The target was an acyl carrier protein from Nocardiopsaceae.

Target sequence: MAEPLKMEEMVEIISTCAGVDTDPVTAATHTFEELGVDSLAVMGMVTEIEHRTGRRLAEGADSSPGPTDLLDLVNGTITKEA

Starting nanobody, numbered sequentially along its chain: QVQLQESGGGLVQAGGSLRLSCAAAGRTSSLSTVGWFRQAPGKEREFVGTMVFSIDEAYYADSVKGRFIISRDNAKNTVYLQMNSLKPEDTAVYYCAAKPPYSPKGSEMDYWGQGTQVTVSS

Here is the predicted structure of the unmutated complex.
Amino acid sequence: MAEPLKMEEMVEIISTCAGVDTDPVTAATHTFEELGVDSLAVMGMVTEIEHRTGRRLAEGADSSPGPTDLLDLVNGTITKEA
Amino acid sequence: QVQLQESGGGLVQAGGSLRLSCAAAGRTSSLSTVGWFRQAPGKEREFVGTMVFSIDEAYYADSVKGRFIISRDNAKNTVYLQMNSLKPEDTAVYYCAAKPPYSPKGSEMDYWGQGTQVTVSS
């Protein structure tokens, strides 16, 4: 449970919650908008991640522009954001 | 602001290797990813690979997978692109680019370096 969420898992969650099939390279380089994942789907993904990890994500996680940004919130800290 | 500076470009024979460096200065503590891109004359800029800092993993375009390796120094302000088994088709200006967390710019990056020329001769 302490291992970081990987991009492969993020891709799985995108498929499950948004119905969009993608791959880790594409997910690492695109926004949710570019992938065709709408804001409601991102909200569902945040809920699913919180359920899997047992953590509450930072406020605004459902506004993450892309999978990499969401991964950063899940696995790291956003305290350095300007 | 973050300033990026590439170095290490040059002329190399096909089959050879070259290592590019991307040094970051400024507000570097808030970077989320650093990526490498390249643009050959008359072509669109092409994604090469990216390093996602929070999981310390790199992802590569199919055209370079297995030949190029992205790494970073523990100092955290420098990212490298090790290019092996170079081919003439790898000839391009190589750019590093960086993205802070929460950037709205999708597949476009927030900060760009000036580029360094890599020329692979046969």
């Amino acid at each position: 449970m302490a291992e970081p969420l990987k991009m492969e898992e993020m891709v799985e969650i995108i498929s499950t919650c948004a119905g969009v099939d993608t791959d880790p390279v594409t997910a690492a380089t695109h926004t949710f908008e570019e992938l065709g994942v709408d804001s409601l789907a991102v909200m569902g993904m945040v809920t699913e991640i919180e359920h899997r990890t047992g953590r509450r994500l930072a406020e605004g996680a459902d506004s993450s522009p892309g999978p990499t940004d969401l991964l950063d919130l899940v696995n790291g800290t956003i305290t350095k954001e300007a | 602001q973050v300033q990026l500076q590439e170095s290490g470009g040059g002329l190399v024979q096909a089959g050879g290797s070259l290592r590019l460096s991307c040094a970051a200065a400024g507000r570097t503590s808030s970077l989320s990813t650093v990526g490498w891109f390249r643009q050959a004359p008359g072509k669109e800029r092409e994604f090469v690979g990216t390093m996602v800092f929070s999981i310390d993993e790199a992802y590569y375009a199919d055209s370079v997978k297995g030949r190029f390796i992205i790494s970073r120094d523990n100092a955290k302000n420098t990212v490298y692109l090790q290019m092996n088994s170079l081919k003439p088709e790898d000839t391009a200006v190589y750019y590093c680019a960086a993205k802070p967390p929460y950037s709205p710019k999708g597949s476009e990056m927030d900060y760009w370096g000036q580029g360094t020329q890599v020329t692979v001769s046969s």

Every statement about binding here was inferred from computed structures, and neither the structures nor the outcomes were measured.

## Round 1: p.Tyr59Leu

With the starting nanobody as the baseline, the design to beat, p.Tyr59Leu lowered predicted affinity for the target. In the binder's CDR2, Tyr59 had rested against the target's Met7, Pro24 and Val25, a nonpolar patch. The leucine variant could not be placed reliably on the target. Leucine is also hydrophobic, but it probably lacked the reach and flat face that let the ring cover this patch. The baseline stayed.

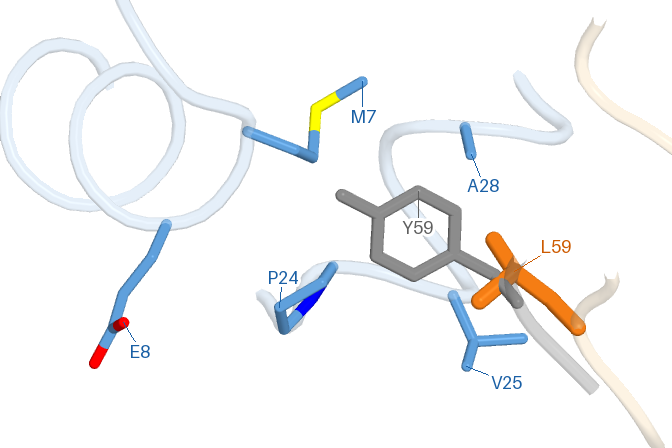
Close-up of p.Tyr59Leu, with the old side chain in gray, the new one in orange and target residues, including Met7, Pro24 and Val25, in blue. These views use one predicted model apiece and draw its polar contacts as dashes; the text follows the consensus of the predictions, so the two can differ.

## Round 2: p.Pro101Asn

Binding was evaluated for p.Pro101Asn, which was predicted to hurt it badly. The binder's Pro101, in CDR3, had only grazed the target's Asp69 and Asp72, and the variant had no dependable bound structure. Such light contact does not explain so large a loss. Asparagine may have given up proline's rigidity without offering the acidic surface enough in return. The change was dropped.

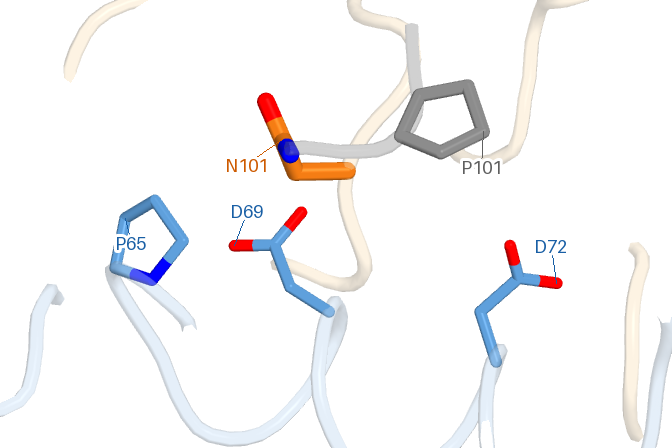
Close-up of p.Pro101Asn, laid onto the earlier design's pose, with target Pro65, Asp69 and Asp72.

## Round 3: p.Ser54Asn

Provided p.Ser54Asn was present, the binder's hold on the target was expected to loosen. Ser54, in CDR2, had sat against Asp72 on a target helix. With asparagine, the binder's placement became uncertain. The larger amide may have been hard to accommodate so close to the helix, and serine was retained.

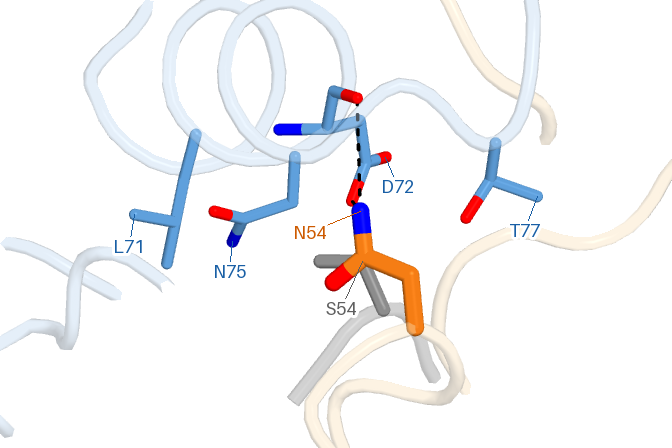
Close-up of p.Ser54Asn with target Leu71, Asp72 and Asn75.

## Round 4: p.Gly106Tyr

Compared with the baseline, p.Gly106Tyr reduced predicted affinity. The binder's Gly106, in CDR3, had brushed the target's Thr29, Thr31 and Glu34, while its neighbor Ser107 hydrogen-bonded to that glutamate. No trustworthy complex emerged for the variant. Glycine takes little room and allows unusual backbone angles, so a bulky ring may have disturbed this stretch of loop. The change was discarded.

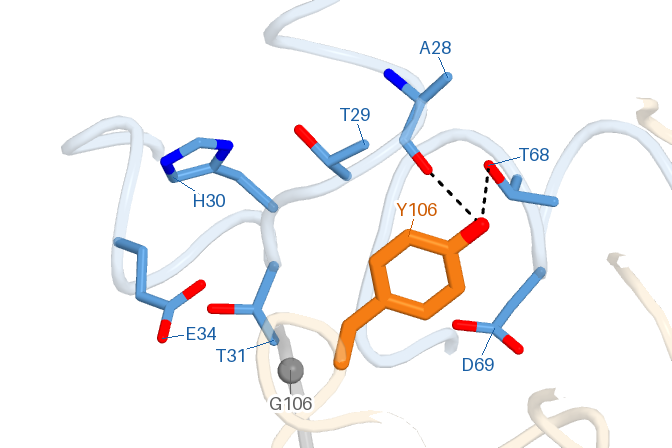
Close-up of p.Gly106Tyr with target Thr29, His30, Thr31 and Glu34.

## Round 5: p.Tyr102Gln

Binding was evaluated for p.Tyr102Gln, which helped it in the prediction. In CDR3, Tyr102 had hydrogen-bonded through its backbone to the target's Asp69. Glutamine kept that bond and also settled against the aspartate, while the binder's Lys99 gained a salt bridge to it. A slimmer, flexible side chain may have let the loop fit this acidic site more closely. This design became the baseline.

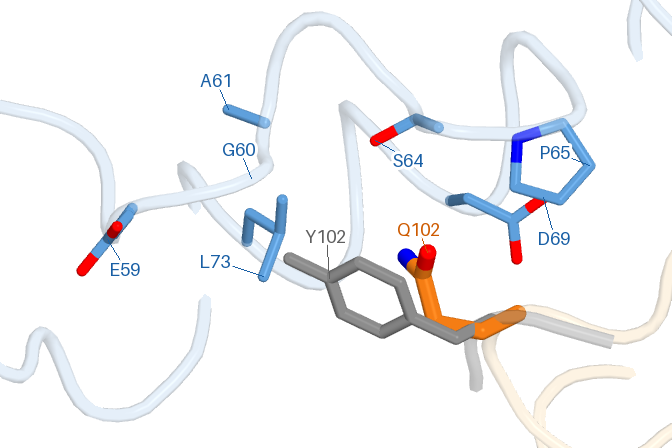
Close-up of p.Tyr102Gln with target Ser64, Pro65 and Asp69.

## Round 6: p.Lys99Arg, p.Pro101Arg and p.Gly106Glu

With p.Lys99Arg, p.Pro101Arg and p.Gly106Glu all present in CDR3, the binder's hold was predicted to loosen. Arg99 preserved the salt bridge to the target's Asp69, and Arg101 leaned on its Asp72. Glu106, however, found no stable partner, and the binder's Ser107 lost its backbone bond to the target's Thr29 and its contact with His30. Placing an acid near the target's Glu34 was a plausible cause, though the changes were not separated. None was kept.

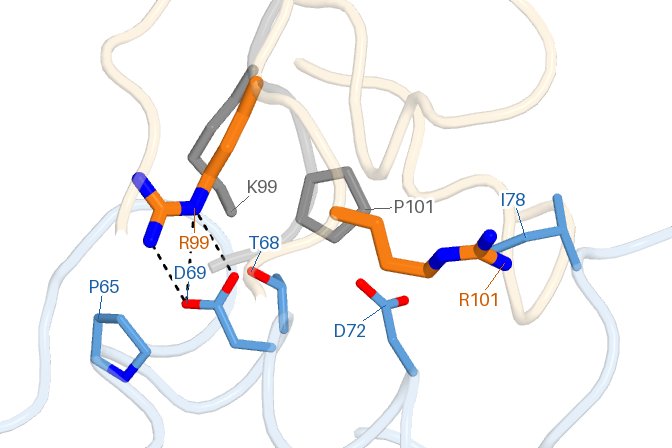
Close-up of p.Lys99Arg and p.Pro101Arg with target Thr68, Asp69 and Asp72.

## Round 7: p.Ser54Ala, p.Pro101Arg and p.Gln102Met

Against the baseline, the combination of p.Ser54Ala, p.Pro101Arg and p.Gln102Met lowered computed affinity. Ala54 lay against the target's Leu71 and Asp72 but gave up the hydrogen bond that serine made to Asp72 in the baseline. Arg101 formed a salt bridge with Asp72, and Met102 added contact with the target's Pro65 while keeping the backbone bond to Asp69.

Elsewhere, the binder's Ser32, Thr33 and Lys99 lost their respective links to Asp72, Thr68 and Asp69. These losses apparently outweighed the gains, and the set was dropped.

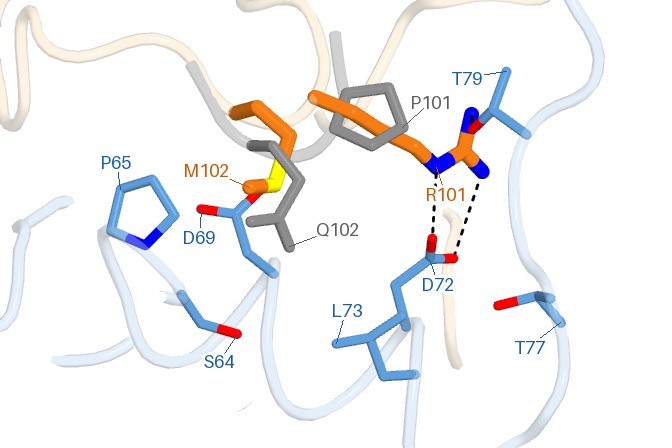
Close-up of p.Gln102Met and p.Pro101Arg with target Pro65, Asp69 and Asp72.

## Round 8: p.Thr33Asn, p.Ser54Ala and p.Lys99Arg

Binding was evaluated for p.Thr33Asn, p.Ser54Ala and p.Lys99Arg together, which were predicted to hurt it severely. In the baseline, Thr33 of CDR1 touched the target's Thr68, Ser54 bonded to Asp72 and Lys99 paired with Asp69. All these changes thus altered residues facing the same target helix. The variant could not be positioned with confidence, and this round alone could not assign blame. The baseline stood.

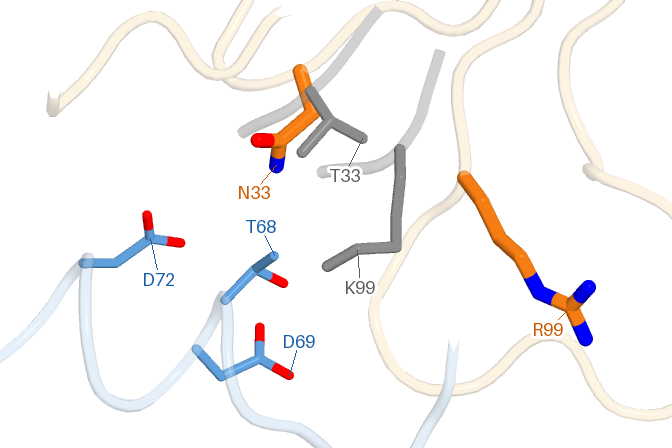
Close-up of p.Lys99Arg and p.Thr33Asn, laid onto the earlier design's pose, with target Thr68, Asp69 and Asp72.

## Round 9: p.Ser54Ala

When p.Ser54Ala was the only change, the binder's hold was expected to loosen greatly. Alanine removed the hydroxyl that had hydrogen-bonded to the target's Asp72, and no reliable binding arrangement was found. This baseline seemed to depend on that polar link, so serine stayed.

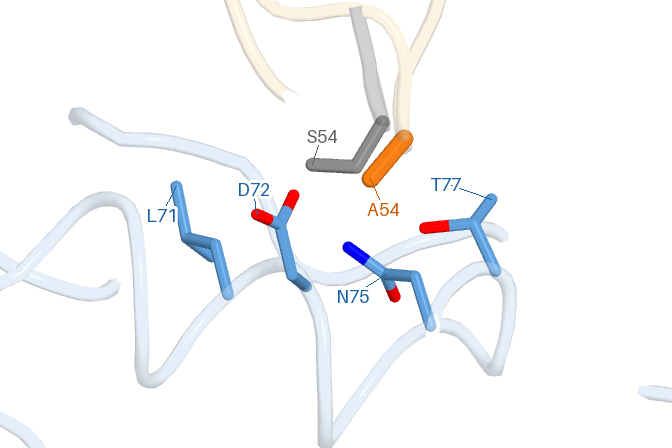
Close-up of p.Ser54Ala with target Leu71, Asp72 and Asn75.

## Round 10: p.Lys99Arg

On its own, p.Lys99Arg kept predicted affinity at about the baseline level. Like lysine, arginine formed a salt bridge with the target's Asp69, and it added a hydrogen bond to Thr68. The extra bond brought no clear benefit, suggesting that the shared positive charge mattered most. The change was not adopted.

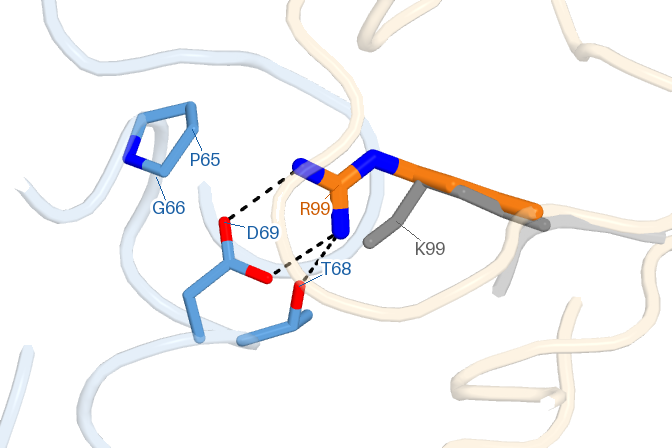
Close-up of p.Lys99Arg with target Thr68 and Asp69.

## Round 11: p.Ile55Asp, p.Lys99Arg and p.Pro101Arg

Binding was evaluated for p.Ile55Asp, p.Lys99Arg and p.Pro101Arg, which jointly helped it in the prediction. In CDR2, Ile55 had only skimmed the target's Pro4 to Met7 stretch, Leu71 and Asn75. Asp55 nestled against Lys6 and Leu71, bonded to Lys6 through its own backbone and hydrogen-bonded to the backbone of Met7. A small carboxylate suits an exposed backbone beside a lysine.

Arg99 engaged the target's Thr68 and Asp69, and Arg101 rested on Asp72. The binder's Ser54 gained contact with Leu71 and a backbone bond to Asn75, and its Glu57 lay against Lys6, although its Ser32 lost a bond to Asp72. The new contacts pointed to Asp55, but it was never tested alone. All three changes entered the baseline.

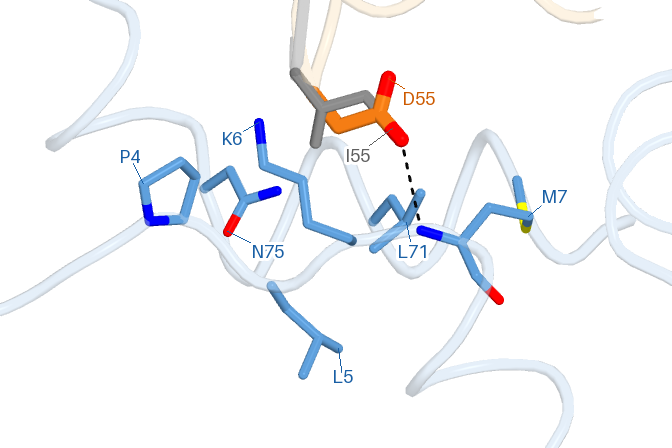
Close-up of p.Ile55Asp with target Lys6, Met7, Leu71 and Asn75.

## Round 12: p.Ser103Lys

Provided p.Ser103Lys was present, the modelled hold on the target loosened sharply. Ser103, in CDR3, had been at the fringe of the target's Thr31 and Pro65. Lysine only grazed Pro65 and Asp69, forming no salt bridge. Meanwhile, the binder's Thr33 and Val52 lost contact with Thr68, and its Tyr59 with Val25. The long side chain may have shifted the whole binder, and it was rejected.

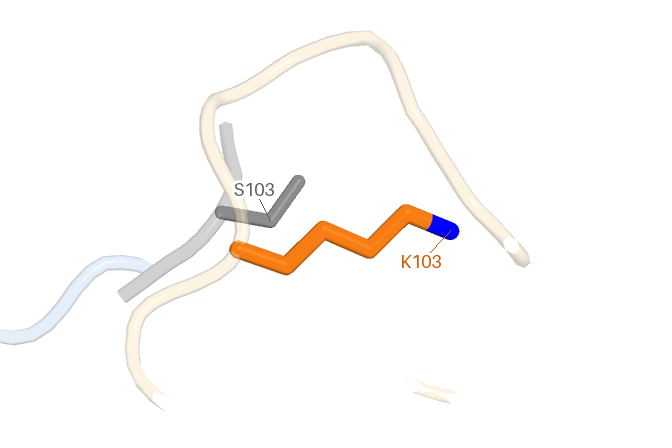
Close-up of p.Ser103Lys, with no target residue near enough to be drawn.

## Round 13: p.Ser54Ala

Relative to the current baseline, p.Ser54Ala raised predicted affinity. Alanine again gave up the hydrogen bond to the target's Asp72, but it preserved contact with Leu71 and Asp72 and the backbone bond to Asn75. The binder's Val52 also gained contact with the target's Ala28.

The same change had been very costly in round 9. With Asp55 now securing CDR2 and Arg101 attending to Asp72, the hydroxyl may have become dispensable, leaving a methyl group better suited to Leu71. Ala54 joined the baseline.

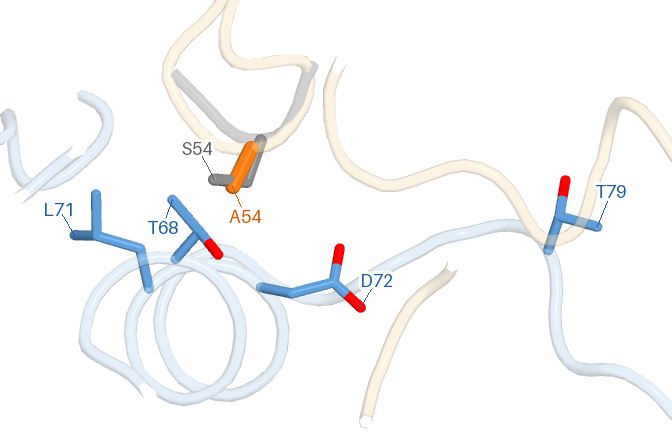
Close-up of p.Ser54Ala with target Thr68, Leu71 and Asp72.

## Round 14: p.Thr33Asn

Binding was evaluated for p.Thr33Asn, which was computed to hurt it greatly. The binder's Thr33 had fitted against the target's Thr68, whereas asparagine came only lightly into contact with Thr68 and Ala28. The binder's Val52 lost Ala28, and its Tyr59 lost both Val25 and Ala28. Threonine's compact, branched shape probably supported this nonpolar cluster in a way the amide could not. Threonine stayed.

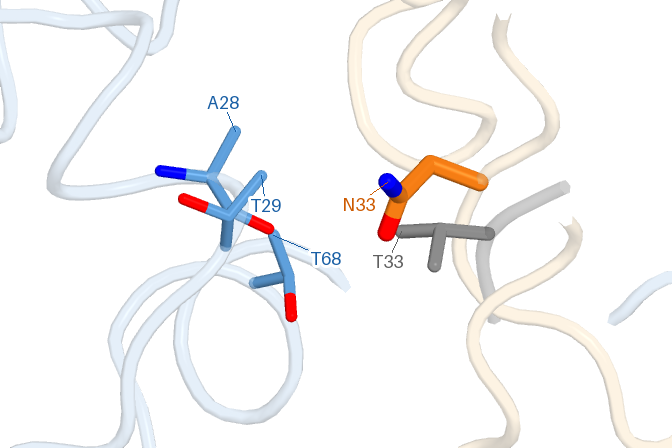
Close-up of p.Thr33Asn with target Ala28, Thr29 and Thr68.

## Round 15: p.Ser107Gly

With p.Ser107Gly in place, the binder's hold was predicted to loosen. Ser107, in CDR3, had lain against the target's His30 and bonded to Glu34 through both its backbone and its side chain. Glycine kept only the backbone-to-backbone bond with Thr29. The binder's Val52 also parted from Ala28 and Thr68, and its Tyr59 from Ala28. The hydroxyl, a good partner for a carboxylate, likely helped secure this edge of the interface. The baseline was unchanged.

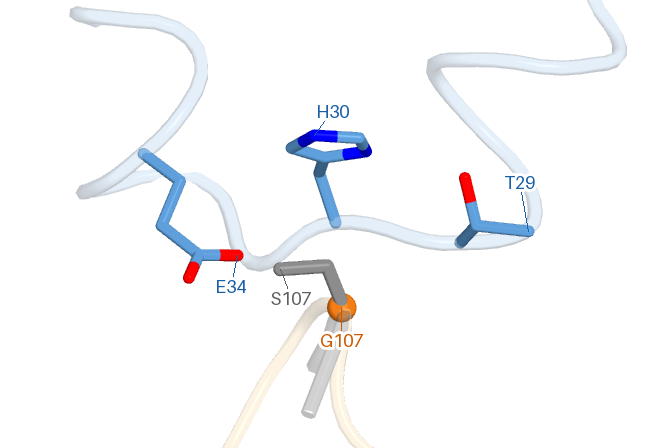
Close-up of p.Ser107Gly with target Thr29, His30 and Glu34.

## Round 16: p.Ser103Lys

Tested against the baseline that now carried Ala54, p.Ser103Lys lowered predicted affinity steeply. Serine had brushed the target's Thr31 and Pro65, and lysine brushed only Pro65. The binder's Arg99 gained contact with Thr29, but its framework residue Phe47 lost that contact, and its Val52 lost Ala28 and Thr68. As in round 12, the damage appeared away from the change, suggesting a disturbed fit. Serine was retained.

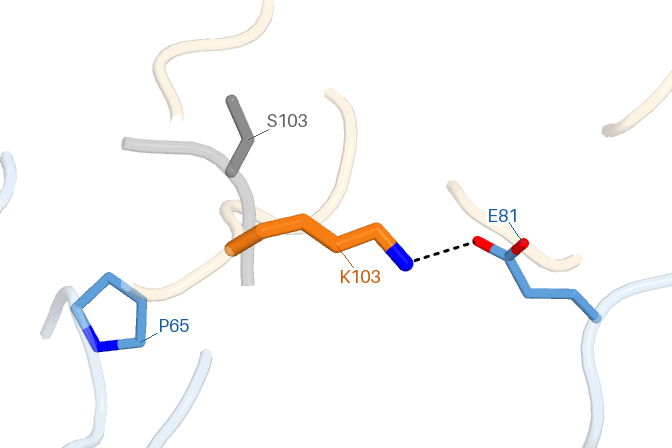
Close-up of p.Ser103Lys with target Pro65 and Glu81.

## Round 17: p.Thr33Asn, p.Gln102Met and p.Gly106Glu

Binding was evaluated for p.Thr33Asn, p.Gln102Met and p.Gly106Glu, which together were predicted to hurt it badly. Asn33 lost the contact with the target's Thr68 and only skimmed Ala28. Met102 reproduced glutamine's contacts with Pro65 and Asp69, while Glu106 remained at the margin of Thr31 and Glu34. The binder's Val52 and Tyr59 lost Ala28, and its Ser107 lost the bond to Thr29, echoing round 6. Asn33 alone had been very damaging and could account for the result. None of these changes was kept.

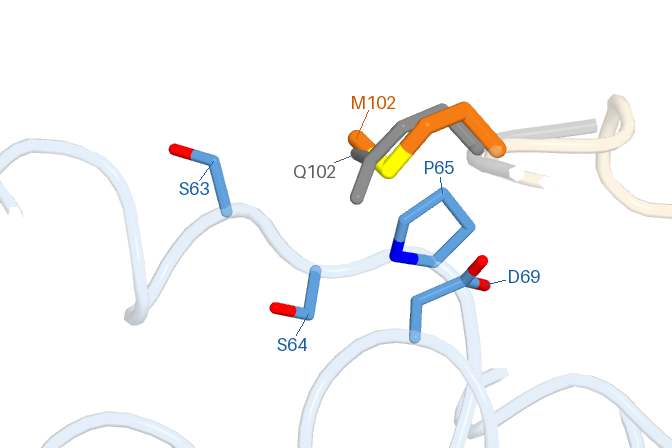
Close-up of p.Gln102Met with target Ser64, Pro65 and Asp69.

## The final design and the target's preferences

The best design came from round 13 and carried p.Ser54Ala, p.Ile55Asp, p.Lys99Arg, p.Pro101Arg and p.Tyr102Gln. Its predicted binding was far better than that of the starting nanobody, with moderate confidence in the modelled interface.

Final sequence: QVQLQESGGGLVQAGGSLRLSCAAAGRTSSLSTVGWFRQAPGKEREFVGTMVFADDEAYYADSVKGRFIISRDNAKNTVYLQMNSLKPEDTAVYYCAARPRQSPKGSEMDYWGQGTQVTVSS

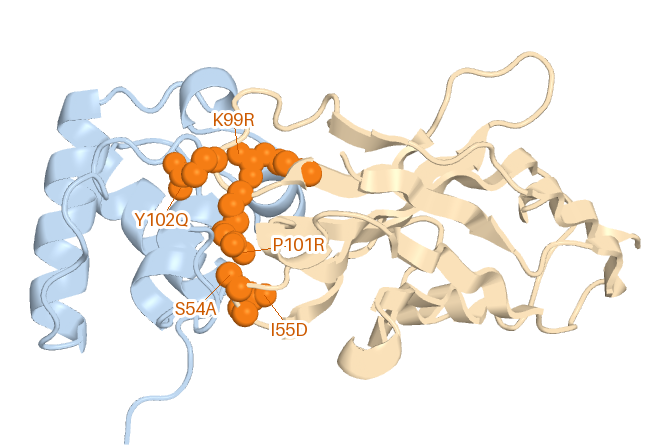
The whole final complex, with the target in pale blue, the binder in pale orange and side chains that differ from the start as orange spheres.

The predictions favored positive charge facing the target's acidic helix: lysine or arginine at binder position 99 for Asp69, with Arg101 pairing with Asp72 in the final design. Glutamine was preferred to tyrosine at 102. Near the target's Lys6 and Met7, they favored a combination that included the acidic Asp55, alongside the existing Glu57. Position 54 needed to be small, and alanine surpassed serine only after the round 11 changes.

They also favored preserving the close fit of the binder's Thr33, Phe47, Val52 and aromatic Tyr59 over the target's Met7, Pro24, Val25, Ala28, Thr29 and Thr68, along with the binder's Ser107 hydroxyl for Glu34. They argued against asparagine at binder positions 33, 54 and 101, leucine at 59, lysine at 103, glycine at 107, and tyrosine or probably glutamate at 106. On this acidic target, added positive charge featured in an improved design only where it found a partner and left the neighboring nonpolar contacts intact.